Fitting a minibinder to a YbaK domain protein

The surface that this binder covered was a patchwork of strands, loops and short stretches of helix, where methionines and other oily side chains lay beside lysine and arginine. It belonged to a YbaK/aminoacyl-tRNA synthetase-associated domain-containing protein, and the binder was a helical miniprotein of 63 residues. All structures and outcomes here were computed, and none was measured by experiment.

Target sequence: MTSGEDRARQALESSGIEHTITRHGPVKSLEEAAAARGVAPDRIVKTMVVRRGEDDYLFVLVPGDRQISWPKLRALLGVSRLSMPDAATAKDVTGYERGTITPFGAERAWPVVADAAVTGTISIGAGAHGVAATVEADDALRVLDATVADVTEPSASSQ

Starting binder: MERVVETGLELWREDRDGFRDLLQQWLDEVAEFGNRESIEELLGRLRELNRAAYERAREIVKQ

This is the structural model for those sequences.
């Protein structure tokens, strides 16, 4: 039995890319998370689970200050409908609790789409609350075989 | 908060699936970065402005 944190760490180790794991206390905002992780807020990368159809999911990597642009993502994928799964479904298909999701060590190797702004040194989730991995985007996107495209817009909630 | 509420109510009127997806995305961000106070504020604003949207949002938040 392995925890989500252990699965993410083992996947990062197996990938061969440089990475640093940061454990921090509870945070109340994106800005606090960024400070705790030692990166700018726009270098925080959220891992979103998106449903394309029955048993057909993907990861979308989204900068912390941005949100998915549904028209852009639908156009990239050539589909008319996409949806966000609830936490229970996301856990079933990824093996990770809401708020801890990462493509590294996920239960299934779902395709990865990364927003074009995912560049430089970034911080991603690492399978447990308050745990993040700092990686170079180029390295991570390579080992994840990510598709890179402009699929986001500024977040309304970021003010 | 005001923009999220306005967007949510527009979606409620025009695209109920979009309303649900907006809330799911919001819940993901809260779970990762905190900011639980925003959920209570959102629910309170919806309760004041549109009871049906509020009831649906409560159901979504409860899962």
């Amino acid at each position: 039995m392995t925890s989500g944190e252990d699965r993410a760490r083992q996947a990062l180790e197996s990938s061969g890319i440089e990475h640093t794991i940061t454990r921090h206390g509870p945070v109340k905002s994106l800005e606090e998370a960024a400070a705790a992780r030692g990166v700018a807020p726009d270098r925080i990368v959220k891992t979103m689970v998106v449903r394309r159809g029955e048993d057909d999911y993907l990861f979308v990597l989204v900068p912390g200050d941005r949100q998915i642009s549904w028209p852009k993502l639908r156009a990239l994928l050539g589909v008319s409908r996409l949806s966000m799964p609830d936490a229970a479904t996301a856990k079933d298909v990824t093996g990770y609790e809401r708020g801890t999701i990462t493509p590294f060590g996920a239960e299934r190797a779902w395709p990865v789409v990364a927003d074009a702004a995912v560049t430089g040194t970034i911080s991603i989730g690492a399978g447990a609350h308050g745990v993040a991995a700092t990686v170079e985007a180029d390295d991570a996107l390579r080992v994840l075989d990510a598709t890179v495209a402009d699929v986001t817009e500024p977040s309304a909630s970021s003010q | 908060m005001e923009r999220v509420v306005e967007t949510g109510l527009e979606l409620w009127r025009e695209d109920r699936d979009g309303f649900r997806d907006l809330l799911q995305q919001w819940l993901d961000e809260v779970a990762e970065f905190g900011n639980r106070e925003s959920i209570e504020e959102l629910l309170g604003r919806l309760r004041e402005l549109n009871r049906a949207a509020y009831e649906r949002a409560r159901e979504i938040v409860k899962q």

The starting design met the target mainly through its second helix. Each round made one or two mutations in the binder and compared the variant with the best design so far.

Round 1 made R20K and L27D, both in the second helix. Relative to the starting design, the pair was predicted to disfavor complex formation. Lysine kept the arginine's hydrogen bond to the backbone of target M84, and aspartate formed a salt bridge with target R98, which leucine had only grazed. However, binder Q24 lost its contacts with target R98 and D86, so the new bridge may have come at a neighbor's expense.

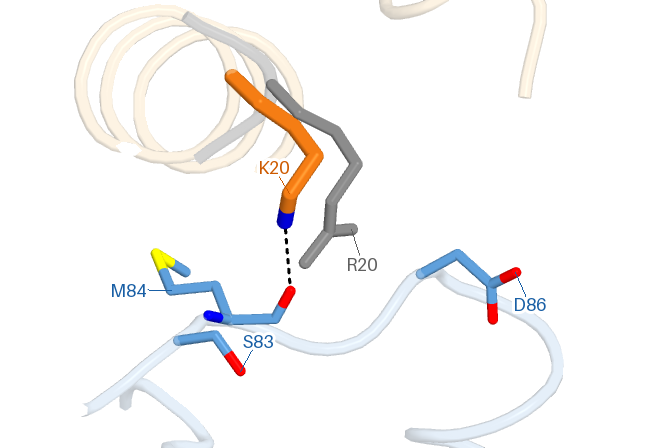
R20K beside target S83, M84 and D86, with the old side chain in gray, the new one in orange and target residues in blue. These views use one predicted model apiece and draw its polar contacts as dashes; the text follows the consensus of the predictions, so the two can differ.

Round 2 combined R3K in the first helix with E29G in the second, and the predicted affinity stayed about where it was. Position 3 still brushed target A156. Glycine gave up a salt bridge to target K46 and a hydrogen bond to target S157, while binder Q25 and D28 gained packing on target I68 and M48, possibly in compensation. Neither mutation was kept.

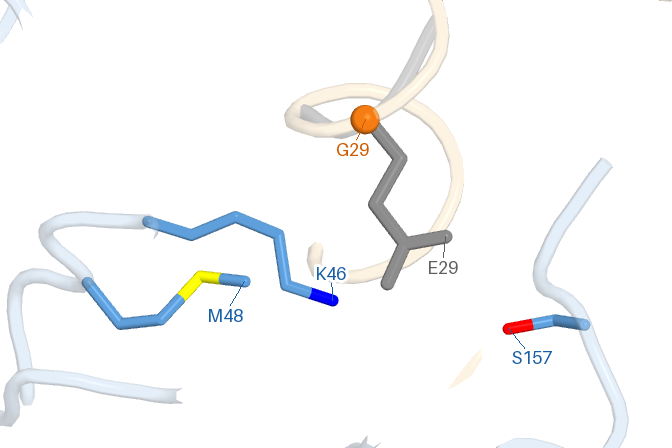
E29G with target K46, M48 and S157.

Round 3 tried D21T in the second helix, a variant expected to roughly keep the affinity of the starting design. Threonine preserved the hydrogen bond to the backbone of target M84 and traded packing on target S83 for W70. It looked like an even exchange, and the binder retained D21.

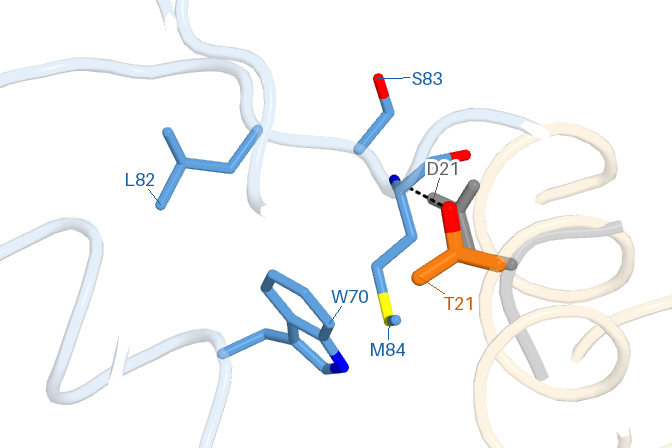
D21T among target W70, L82, S83 and M84.

In round 4 the binder took on L27T and A31T, and its modelled engagement with the target was impaired. Both threonines lay against target R98, as the alanine had, but hydrogen bonds from binder Q24 to R98 and from binder R20 to target M84 disappeared. Threonine also suits a helix less well than leucine or alanine, which may have contributed.

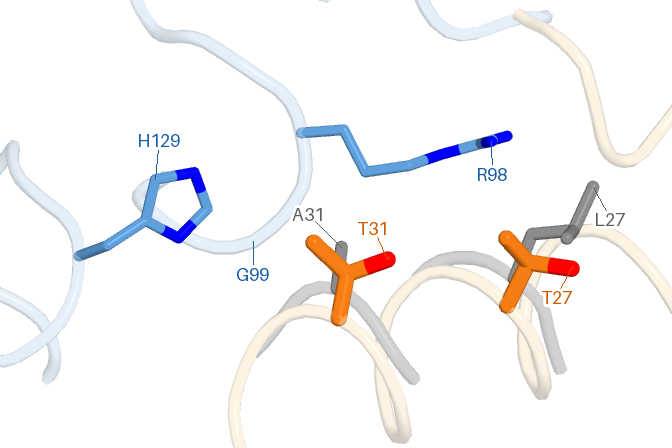
A31T and L27T near target R98, G99 and H129.

With F33G in round 5, the predicted association deteriorated sharply. At the end of the second helix, the phenylalanine ring had nestled among target L30, A33, I44 and K46. Glycine kept only the backbone hydrogen bond to target S29. The loss of all side-chain packing here, perhaps along with glycine's flexibility, was a plausible cause.

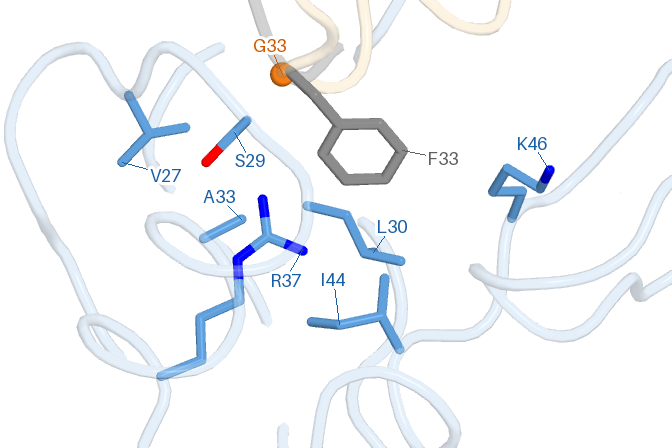
F33G with target S29, L30, A33, I44 and K46.

Bearing R3Q and A31Q in round 6, the binder was predicted to bind less strongly. Binder Q3 settled against target A156, while Q31 stayed on target R98 and added a hydrogen bond from its backbone to target H129. These added contacts did not explain the decline.

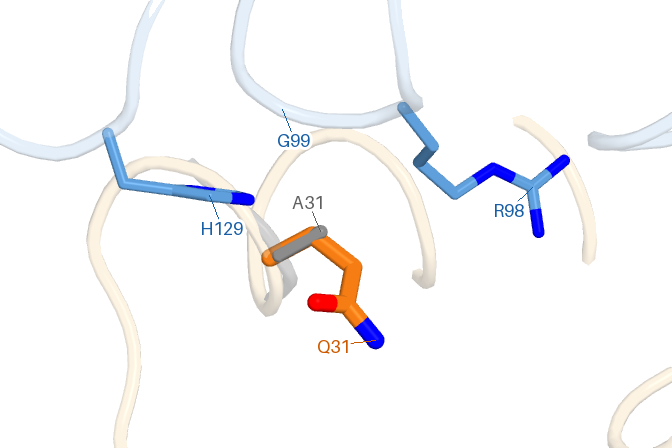
A31Q beside target R98, G99 and H129.

Round 7 introduced R20E, which in the model left complex formation essentially unaffected. Glutamate lost the hydrogen bond to the backbone of target M84 and found no lasting replacement. That bond therefore seemed dispensable, and since even a charge reversal was tolerated here, L27D became the likelier culprit in round 1. The starting design remained the best so far.

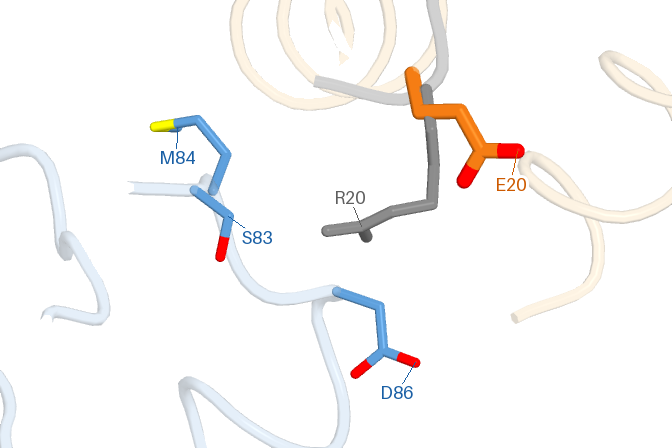
R20E near target S83, M84 and D86.

With G34V and Q63R in round 8, the computed affinity fell. Valine, in the loop after the second helix, made only glancing contact, as glycine had, and the arginine at the binder's end loosened the packing on target D86. Binder F33 lost its backbone bond to target S29 and its contact with target K46, although binder N35 gained a bond to target K28. Replacing the flexible glycine may have reshaped this turn.

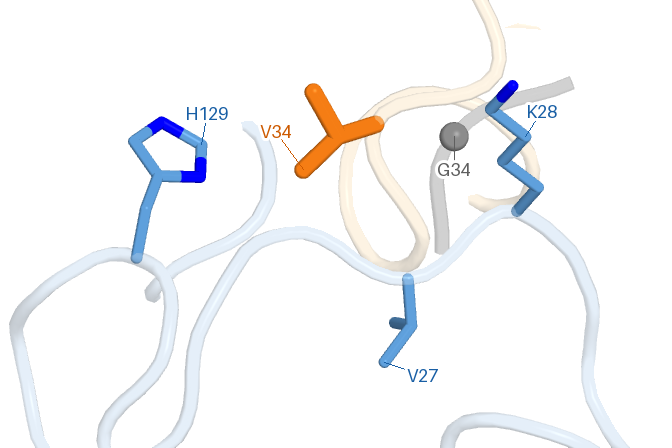
G34V with target V27, K28 and H129.

Round 9 made Q63N alone, and this variant was expected to retain about the same affinity. The shorter amide only skimmed target D86, A87 and A88, where glutamine had rested on D86. The terminal contact thus appeared to matter little, which pointed toward G34V in the previous round. Q63N was not carried forward.

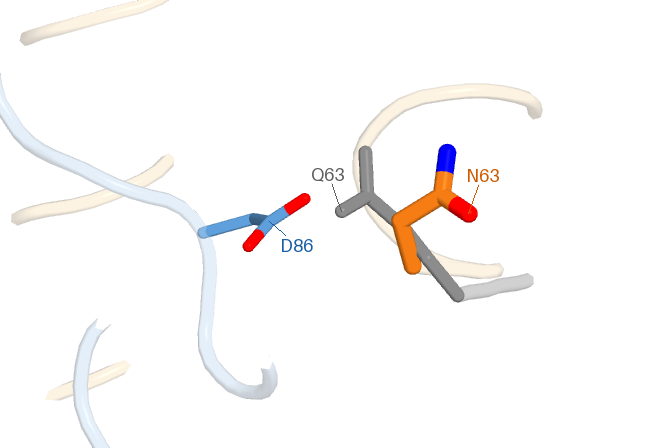
Q63N beside target D86.

When the binder took on F33W in round 10, its predicted engagement was preserved. Tryptophan kept the phenylalanine's contacts and also leaned on target S29 and G64. The site evidently had room for a larger ring but offered no clear reward for it, so phenylalanine stayed.

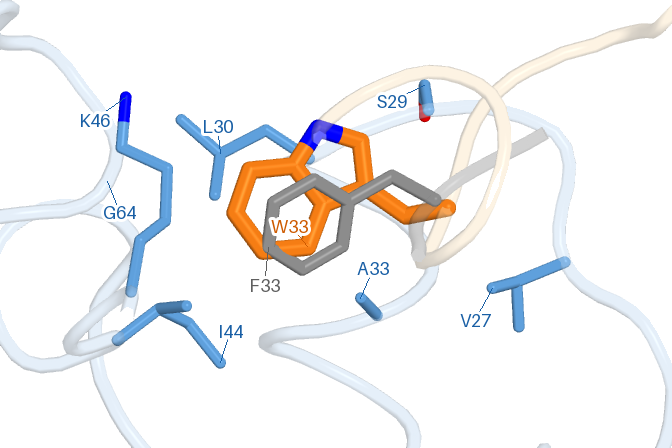
F33W among target S29, L30, A33, I44, K46 and G64.

With L27W in round 11, the modelled association deteriorated. Tryptophan pressed against target R98, which leucine had hardly reached, and the backbone of binder Q63 gained a hydrogen bond to the same arginine. Binder Q24 meanwhile lost its packing on target D86. As in rounds 1 and 4, closer contact from position 27 coincided with a disturbed Q24, and here a single mutation was responsible.

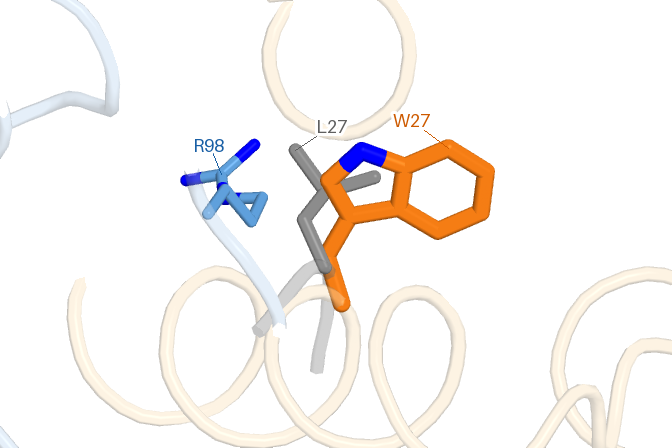
L27W next to target R98.

Bearing A31E and F33I in round 12, the binder was computed to hold the target less tightly. Glutamate lay against target R98 without forming a salt bridge. Isoleucine kept only target L30 from the ring's set of partners and lost the backbone bond to target S29. Either mutation could have carried the cost.

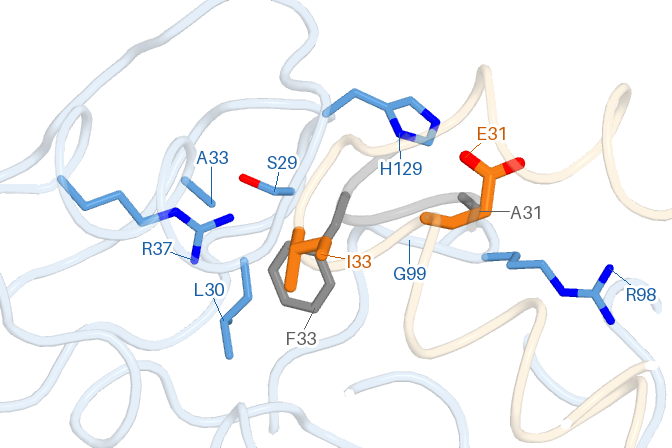
F33I and A31E with target S29, L30, A33, R37 and R98.

Round 13 paired Q25S with L27V, which were predicted to strongly disfavor complex formation. Binder Q25 had rested on target M84, with L27 at the fringe of target R98. The variant could not be placed reliably on the target, so there were no new contacts to interpret, and the two mutations could not be told apart.

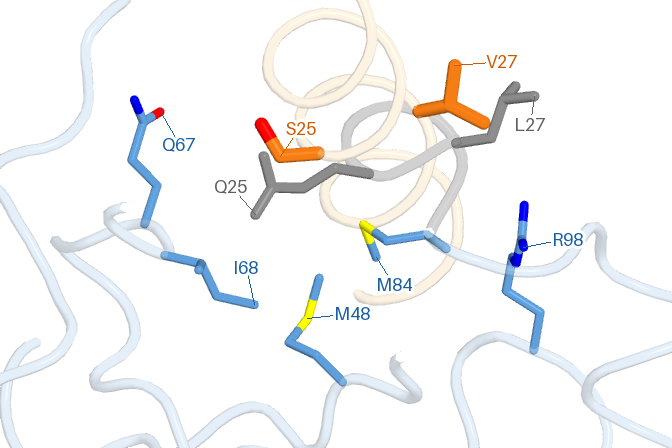
Q25S and L27V with target M48, Q67, I68, M84 and R98.

With F33D in round 14, the predicted affinity was about unchanged. Aspartate lost the contacts with target A33, I44 and K46, but it touched S29 and L30 and kept the backbone bond to S29. An aromatic ring was apparently optional. The tolerated residues here all combined that bond with packing on target L30, whereas glycine and isoleucine each lacked one of the two. The starting design still stood.

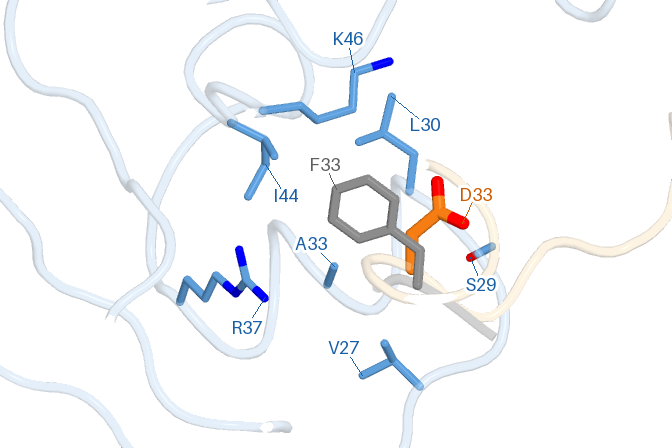
F33D among target S29, L30, A33, R37, I44 and K46.

Round 15 made D28T and E32I, a turn apart on the second helix. This variant was predicted to gain a great deal of affinity, and it became the best design so far. Threonine replaced a salt bridge to target R98 with a hydrogen bond and packed against both R98 and target M48. Isoleucine kept the contact with target G99 and added target K46. Elsewhere, binder Q25 reached target I68 and binder F33 gained a backbone bond to target K28, while binder R20 let go of target M84.

Removing two acids beside lysine and arginine may seem an odd way to improve a fit. But those basic side chains have long hydrocarbon stems, and carboxylates are costly to strip of water, so this patch probably preferred close packing to opposite charge. Neither mutation was tested alone, so the credit belonged to the pair.

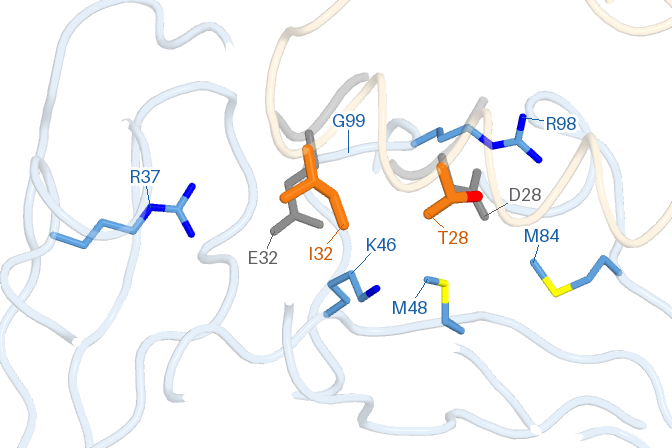
D28T and E32I with target K46, M48, R98 and G99.

In round 16 this new design took on L22F, and its predicted engagement was enhanced. Leucine, in the second helix, had made no lasting contact with the target. The longer phenylalanine reached target A156, probably extending the nonpolar interface, and binder Q63 also rested on target D86. L22F was carried forward with D28T and E32I.

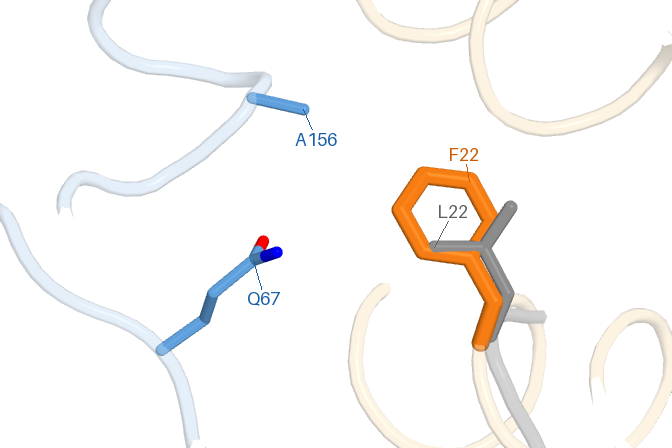
L22F near target Q67 and A156.

With Q24W and G34W in round 17, the computed association deteriorated greatly against the best design so far. Binder W24 lay across target M84, P85 and D86 but lacked the glutamine's hydrogen bond to target R98. Binder W34 reached target G25, P26, H129 and G130. Despite this new packing, binder T28 lost its hold on target R98, and binder F33 lost its backbone bond to target K28. The bulky rings may have shifted the helix out of position.

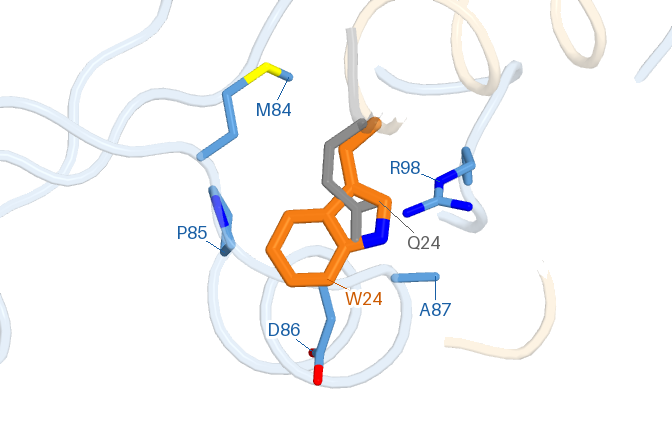
Q24W with target M84, P85, D86 and R98.

Bearing Q25F and E37W in round 18, the binder was predicted to bind far less strongly. Binder Q25 had been tucked among target M48, Q67, I68 and M84, with a hydrogen bond to the I68 backbone that a phenylalanine side chain cannot make. Binder E37, in the third helix, had only grazed target K28. No dependable placement emerged for the variant, so the loss of Q25 remained only a suspected cause.

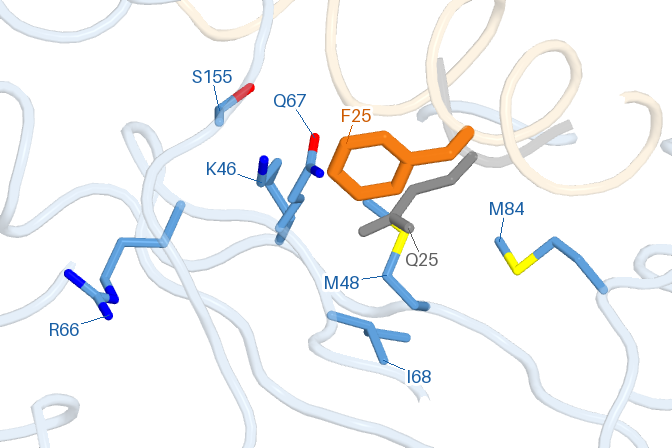
Q25F laid onto the earlier design's pose, with target M48, Q67, I68 and M84.

The best design overall came from round 16. It carried L22F, D28T and E32I, ranked far above the start and had a confidently predicted interface.

Final binder: MERVVETGLELWREDRDGFRDFLQQWLTEVAIFGNRESIEELLGRLRELNRAAYERAREIVKQ

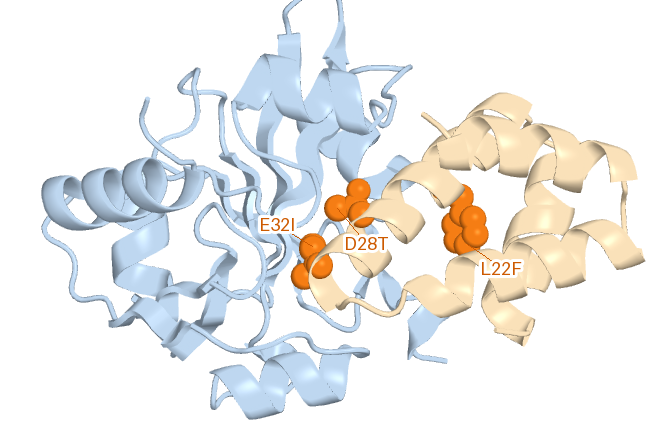
The whole final complex, with the target in pale blue, the binder in pale orange and the side chains that differ from the start as orange spheres.

Taken together, the predictions favored an interface carried by the binder's second helix. They preferred threonine at 28 together with isoleucine at 32 over two acids against target M48, K46 and R98, and phenylalanine at 22 to reach target A156. The best design kept glutamines at 24 and 25, which both packed and formed hydrogen bonds, to target R98 and the I68 backbone respectively. Position 33 seemed to need a side chain that touched target L30 while preserving the backbone bond to target S29, which phenylalanine, tryptophan and aspartate all did.

Binder positions 20, 21 and 63 tolerated the single changes tried. The predictions argued against glycine at 33 and tryptophan at 27. Every other variant that replaced binder Q24, Q25, L27, A31 or G34 also fared worse, though always with a second mutation present. The safer course was to leave those residues alone, keep 31 and 34 small, and avoid new contacts that cost the existing hydrogen bonds to target R98.